The target was a DUF951 domain-containing protein from Eubacteriales, possibly represented here by a single domain.

Target sequence: MDVRIDDVLTLKKKHPCGSQAWQVLRIGADFKLRCLGCGHQIMSPRSNIEKNIRKITRDGETFSPTA

Starting nanobody, numbered sequentially along the chain: EVQLQASGGGLVQAGGSLRLSCAASGRTSRLKFMAWFRQAPGKEREFVTAIITAVGTTSYTDSVKGRFTISRDNAKNTVYLEMNSLKPEDTAVYYCATSRNGAINQARVEENLDYWGQGTQVTVSS

All structures and binding outcomes below came from computation, and none was measured.

The first mutant carried N105L, in the nanobody's CDR3. Asn105 had packed against target Gly37 and Cys38 and hydrogen-bonded to the Gly37 backbone through both its main chain and its side chain. The edit was predicted neither to help nor to hurt binding. Leucine kept the packing and the main-chain bond, suggesting that the side-chain bond was dispensable. The parent, meaning the best design so far and the basis of each new mutant, stayed the same.

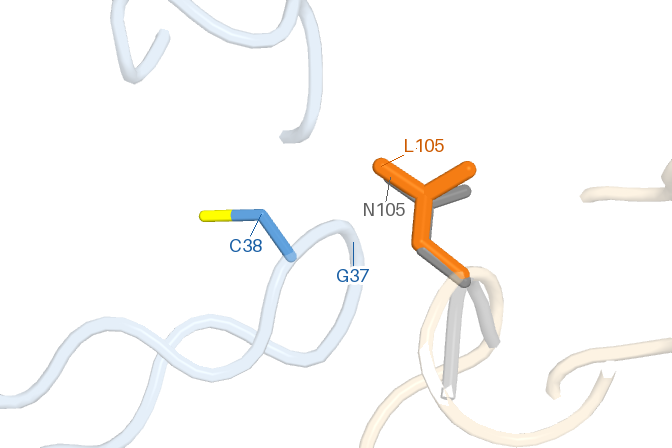
N105L beside target Gly37 and Cys38, with the old side chain in gray, the new one in orange and target residues in blue. These views use one predicted model apiece and draw its polar contacts as dashes; the description keeps to bonds found in a majority of the models.

Q106I changed the next CDR3 residue, a glutamine that only grazed target Cys38 and Gly39. Once it was made, the predicted interaction was undermined, and the edit was dropped. The mutant could not be placed reliably on the target, and the glutamine's faint contacts did little to explain the loss.

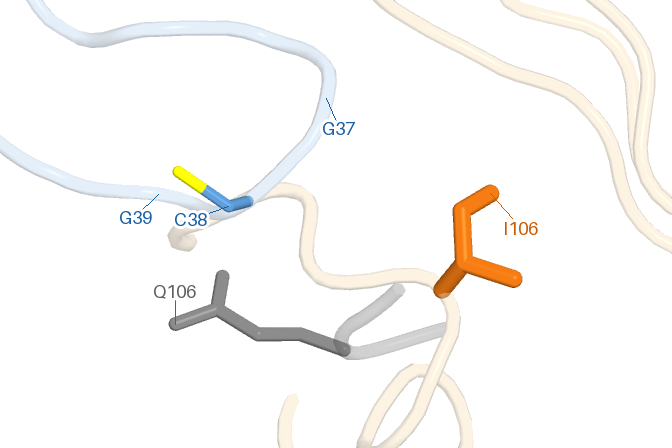
Q106I laid onto the parent's pose, near target Gly37, Cys38 and Gly39.

In CDR2, I52T replaced an isoleucine that packed against target Leu36. The computed verdict was strongly unfavorable, and Ile52 stayed. No dependable pose emerged. Threonine is branched like isoleucine but shorter and more polar, so it probably made a poor partner for the hydrophobic leucine.

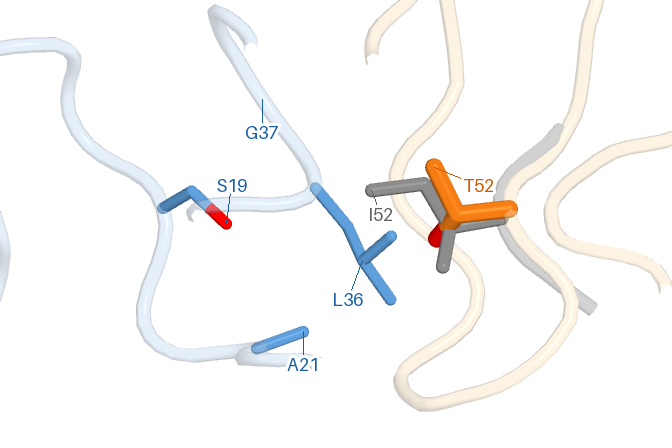
I52T laid onto the parent's pose, with target Ser19, Ala21, Leu36 and Gly37.

S29K/I52L altered both CDR1 Ser29, which brushed target Asp59, and Ile52, the partner of target Leu36. This mutant showed reduced predicted binding and was set aside. Its pose was uncertain, so there was no evidence that the lysine reached the aspartate, and this comparison alone could not apportion the loss between the edits.

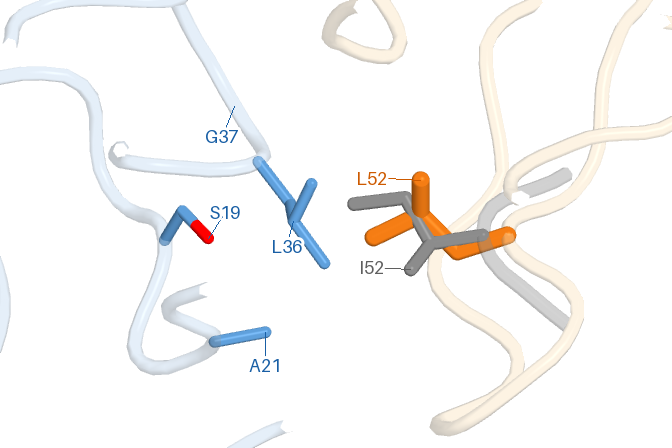
The I52L edit of the double mutant, with target Ser19, Ala21, Leu36 and Gly37.

A103V enlarged a CDR3 alanine that lay against the target loop at Leu36, Gly37 and Cys38. Afterward, the nanobody was expected to hold the target more loosely than the parent did, so alanine was retained. The mutant had no well-defined pose. A branched side chain may have been too bulky where the chains approached so closely.

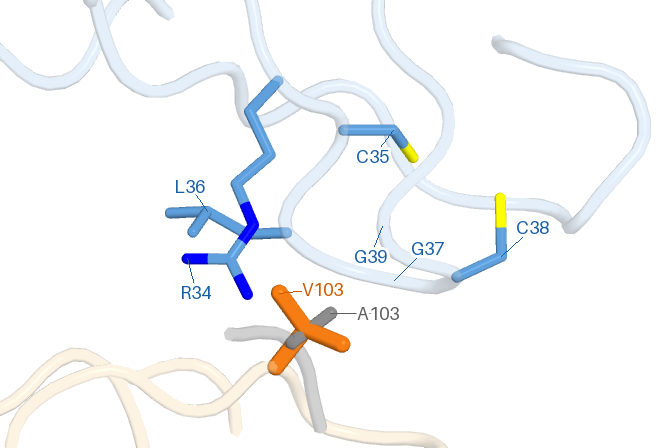
A103V beside the target segment from Arg34 to Gly39.

V55A trimmed a CDR2 valine that rested on target Ala21. For predicted binding, the edit was detrimental, and it was discarded. The resulting complex was modelled without confidence. Because Ala21 offers only a methyl group, the nanobody probably needed valine's extra reach to make the contact.

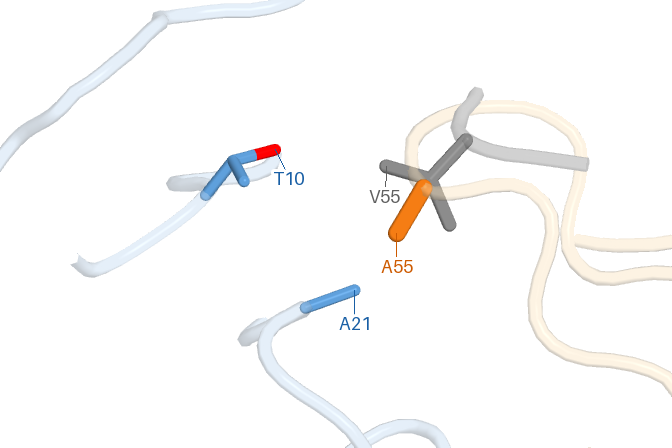
V55A near target Thr10 and Ala21.

K32Y replaced a CDR1 lysine that hydrogen-bonded to the backbone of target Asp6 and packed on Val8, Gln23 and Leu36. When binding was computed, the edit made no appreciable difference, and the parent kept lysine. Tyrosine preserved those contacts and added hydrogen bonds to Asp6 and Gln23. Its ring apparently stood in for lysine's long hydrocarbon stem, while the new bonds may only have offset the lost charge or the cost of shedding water.

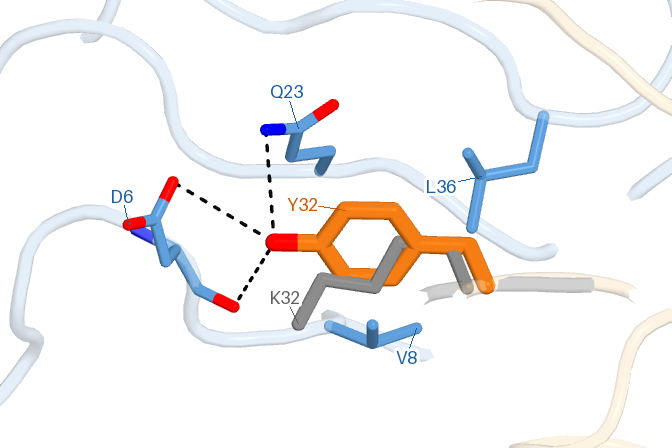
K32Y among target Asp6, Val8, Gln23 and Leu36.

T57E changed a CDR2 threonine that had no consistent contact with the target. With this edit, the modelled interaction was strengthened, and the mutant became the parent. Glu57 packed against target Ser19 and hydrogen-bonded to it and to the backbone of Gln20, while nanobody Ile52 gained packing on target Ala21. The longer side chain seemed to carry hydrogen-bond acceptors to a loop that threonine had left unused.

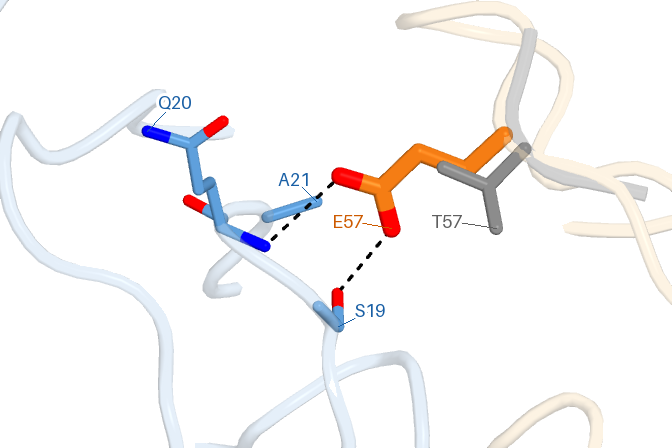
T57E beside target Ser19, Gln20 and Ala21.

I52Y put an aromatic ring in place of the isoleucine, which now touched both target Ala21 and Leu36. The prediction was highly unfavorable, and the edit was rejected. No convincing pose was found. Tyrosine was probably too large and rigid for the space between those residues.

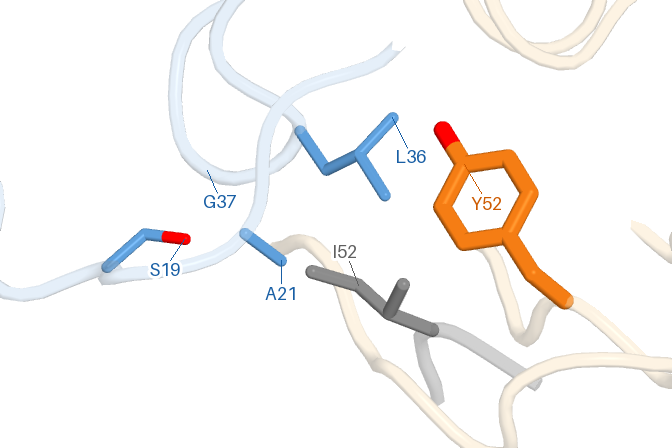
I52Y with target Ser19, Ala21, Leu36 and Gly37.

G102D added an acidic side chain to CDR3, where glycine had made only glancing contact with target Arg34 and Leu36. The mutant showed greatly reduced predicted binding and was not kept. Its placement was unreliable, and the nearby arginine evidently offered no rescue. The charge may have disturbed the loop, though the contacts did not establish a cause.

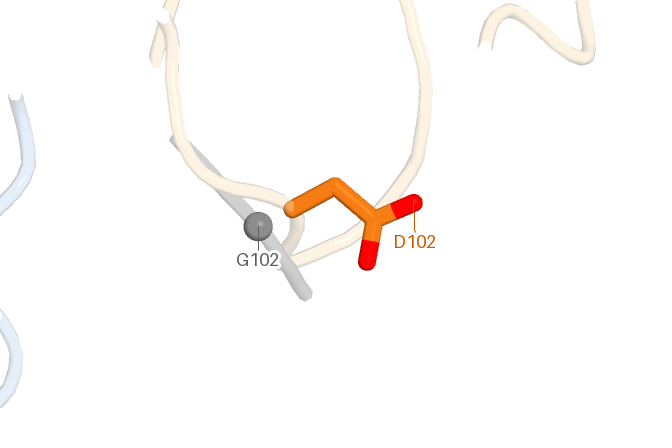
G102D, with no target residue close enough to be drawn.

A103P/I104L changed adjacent CDR3 residues. Ala103 had packed on target Leu36, Gly37 and Cys38, while Ile104 had packed on Gly37 and formed a main-chain hydrogen bond with Leu36. The mutant was predicted to grip less tightly than the parent, and neither edit was carried forward. Leu104 kept its predecessor's contacts, but Pro103 traded Gly37 for Gly39. Nanobody Asn105 moved its side-chain bond from the backbone of target Gly37 to that of Cys38, and nanobody Lys32 and Ile52 lost their packing on target Leu36 and Ala21, respectively. The interface seemed to have shifted, although neither edit could be blamed individually.

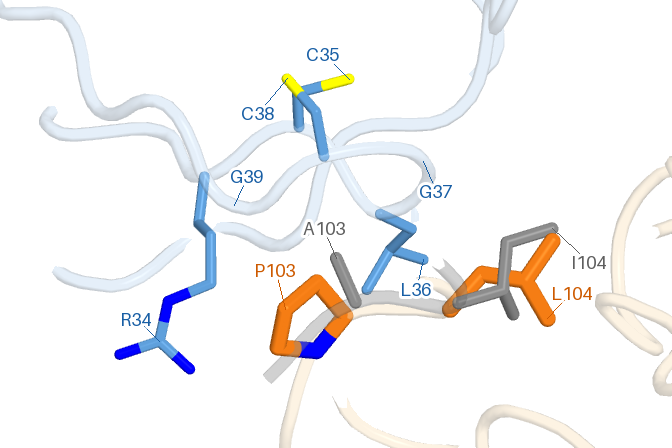
A103P/I104L along target Arg34 to Gly39.

A103M placed a long, flexible side chain where alanine met target Leu36, Gly37 and Cys38. This was severely detrimental to computed binding, and the parent was unchanged. As with valine, the pose was uncertain. Together, the substitutions suggested that there was room for little more than a methyl group.

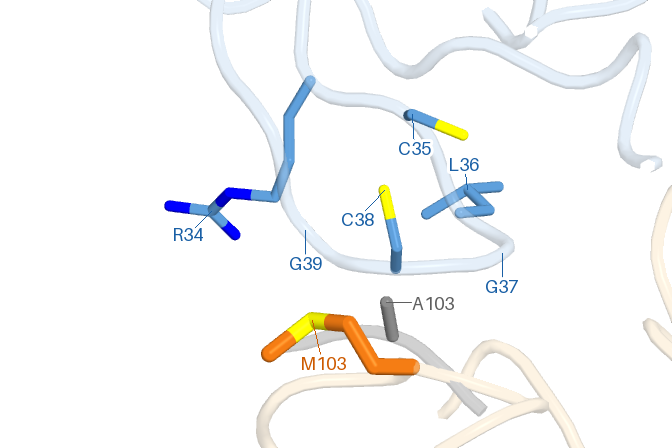
A103M beside target Arg34 to Gly39.

E57R reversed the charge of the CDR2 glutamate that bonded to target Ser19 and the Gln20 backbone. The edit was predicted to hurt binding badly, so glutamate remained. The mutant lacked a trustworthy pose. Arginine's side chain donates hydrogen bonds and probably could not replace an acceptor, and target Lys14 nearby may also have repelled it.

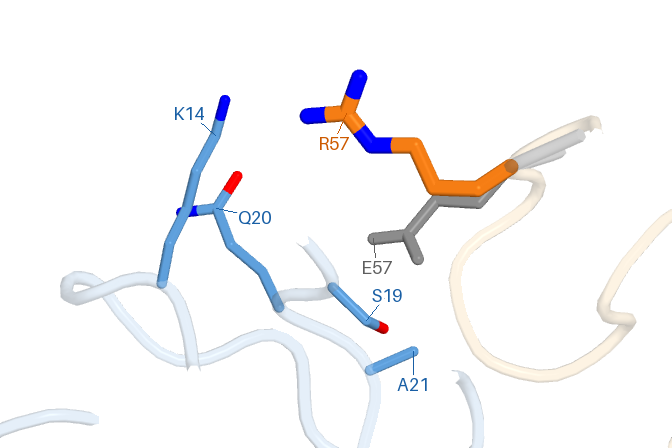
E57R laid onto the parent's pose, near target Lys14, Ser19, Gln20 and Ala21.

I52L, now made alone, exchanged the isoleucine between target Ala21 and Leu36 for its isomer. The predicted interaction was weakened, and the edit was abandoned. Leucine still packed on Leu36 but no longer on Ala21. Since size and hydrophobicity were conserved, the position of the branch appeared to matter. This edit might also have accounted for the earlier loss with S29K/I52L.

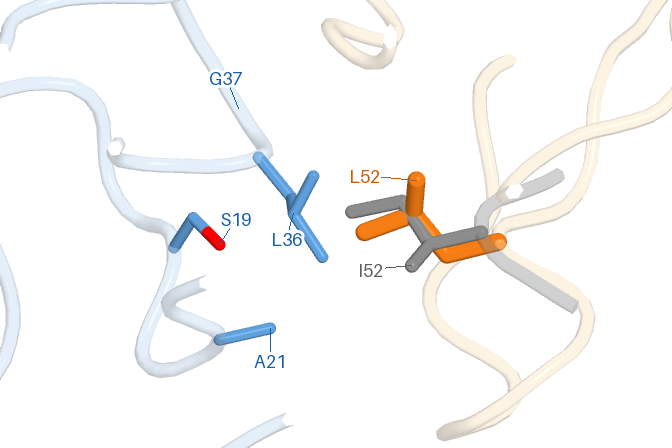
I52L with target Ser19, Ala21, Leu36 and Gly37.

G102V returned to the CDR3 glycine that skimmed target Arg34 and Leu36. The computed verdict was favorable, and this mutant became the parent. Val102 made no persistent target contact, so direct packing did not explain the gain. Valine may have restrained the loop in a useful shape without the charge that aspartate had introduced.

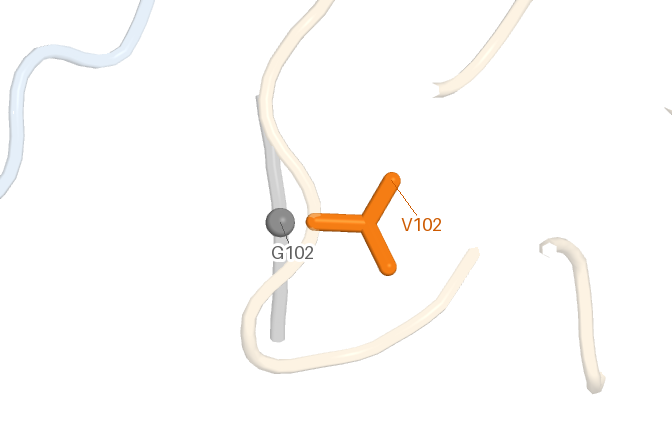
G102V, with no target residue near enough to be shown.

N105S shortened the asparagine that, in this parent, packed on target Gly37 and hydrogen-bonded to its backbone. The mutant showed weaker predicted binding and was passed over. Serine kept the hydrogen bonds but lost the packing, and nanobody Asn101 stopped packing on target Arg34. Leucine had kept the packing without the side-chain bond and had been tolerated, so bulk seemed more important here than polarity.

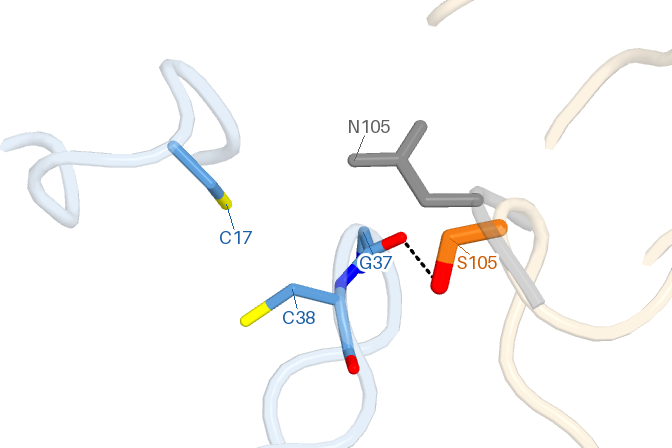
N105S near target Cys17, Gly37 and Cys38.

I52F substituted phenylalanine for the isoleucine contacting target Ala21 and Leu36. The nanobody was then expected to hold on far more loosely than the parent, and isoleucine was again retained. No pose could be assigned with confidence. Phenylalanine lacks tyrosine's hydroxyl yet fared similarly, pointing to the ring itself as the likely obstacle.

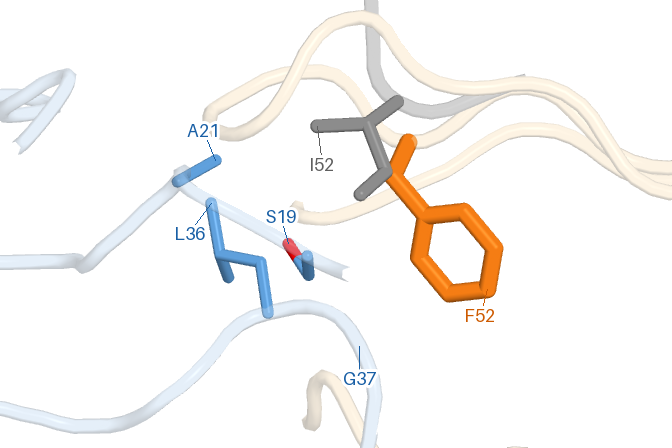
I52F laid onto the parent's pose, with target Ser19, Ala21, Leu36 and Gly37.

S99G/V102G removed the side chains of CDR3 Ser99 and Val102, neither of which steadily touched the target. The pair was beneficial to predicted binding and was adopted. Gly99 remained out of contact, and Gly102 lightly touched target Gln23, Arg34, Cys35 and Leu36. Nanobody Arg30 gained a salt bridge to target Asp6, while the Arg100 backbone and Asn101 gained hydrogen bonds to target Gln23. Packing was lost between nanobody Lys32, Asn101 and Ile104 and target Leu36, Arg34 and Gly37, respectively. Because V102G simply undid an earlier edit, this mutant differed from the older T57E parent only by S99G. That comparison implicated Gly99, which perhaps let CDR3 bend toward Gln23.

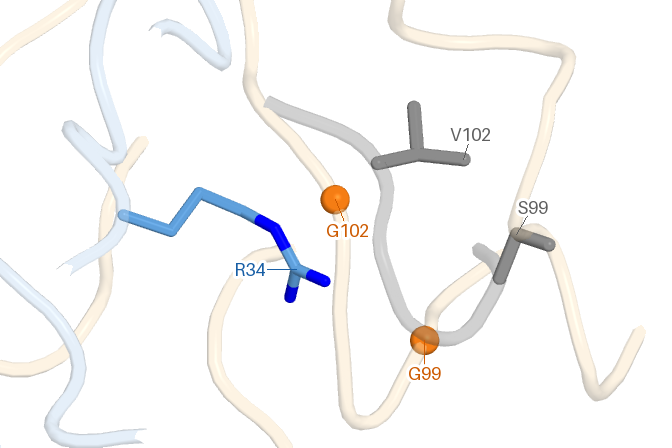
S99G/V102G, with target Arg34.

This mutant was the best design overall. It differed from the start only by T57E/S99G and had a confidently modelled interface and much better predicted binding.

Final sequence: EVQLQASGGGLVQAGGSLRLSCAASGRTSRLKFMAWFRQAPGKEREFVTAIITAVGETSYTDSVKGRFTISRDNAKNTVYLEMNSLKPEDTAVYYCATGRNGAINQARVEENLDYWGQGTQVTVSS

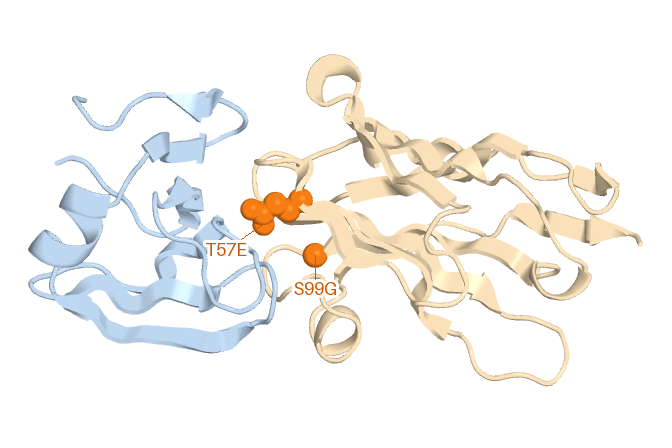
The final complex, with the target in pale blue, the nanobody in pale orange and side chains that differ from the start as orange spheres.

For this target, the predictions favored closely fitted aliphatic side chains on the nanobody: Ile52 against target Ala21 and Leu36, Val55 against Ala21, and the small Ala103 against Leu36 and Cys38. Nanobody Ile104 and Asn105 formed main-chain hydrogen bonds with target Leu36 and Gly37, and position 105 appeared to need enough bulk to pack, whether asparagine or leucine. Nanobody Ala54 packed on target Val8 and Thr57, and Asn101 bonded to target Gln23 and Arg34, though neither position was varied.

Among charged residues, the predictions favored Glu57 as an acceptor for the target's Ser19–Gln20 loop. The best design also presented Arg30 and Lys32 to target Asp6, with tyrosine an acceptable alternative at position 32. Within CDR3, glycine at 99 and valine at 102 were each favored without steady target contact, but they were never tried together. The changes to avoid, by the same predictions, were threonine, leucine or an aromatic ring at nanobody position 52, shorter side chains at 55 or 105, arginine at 57, aspartate at 102, added bulk at 103 and isoleucine at 106.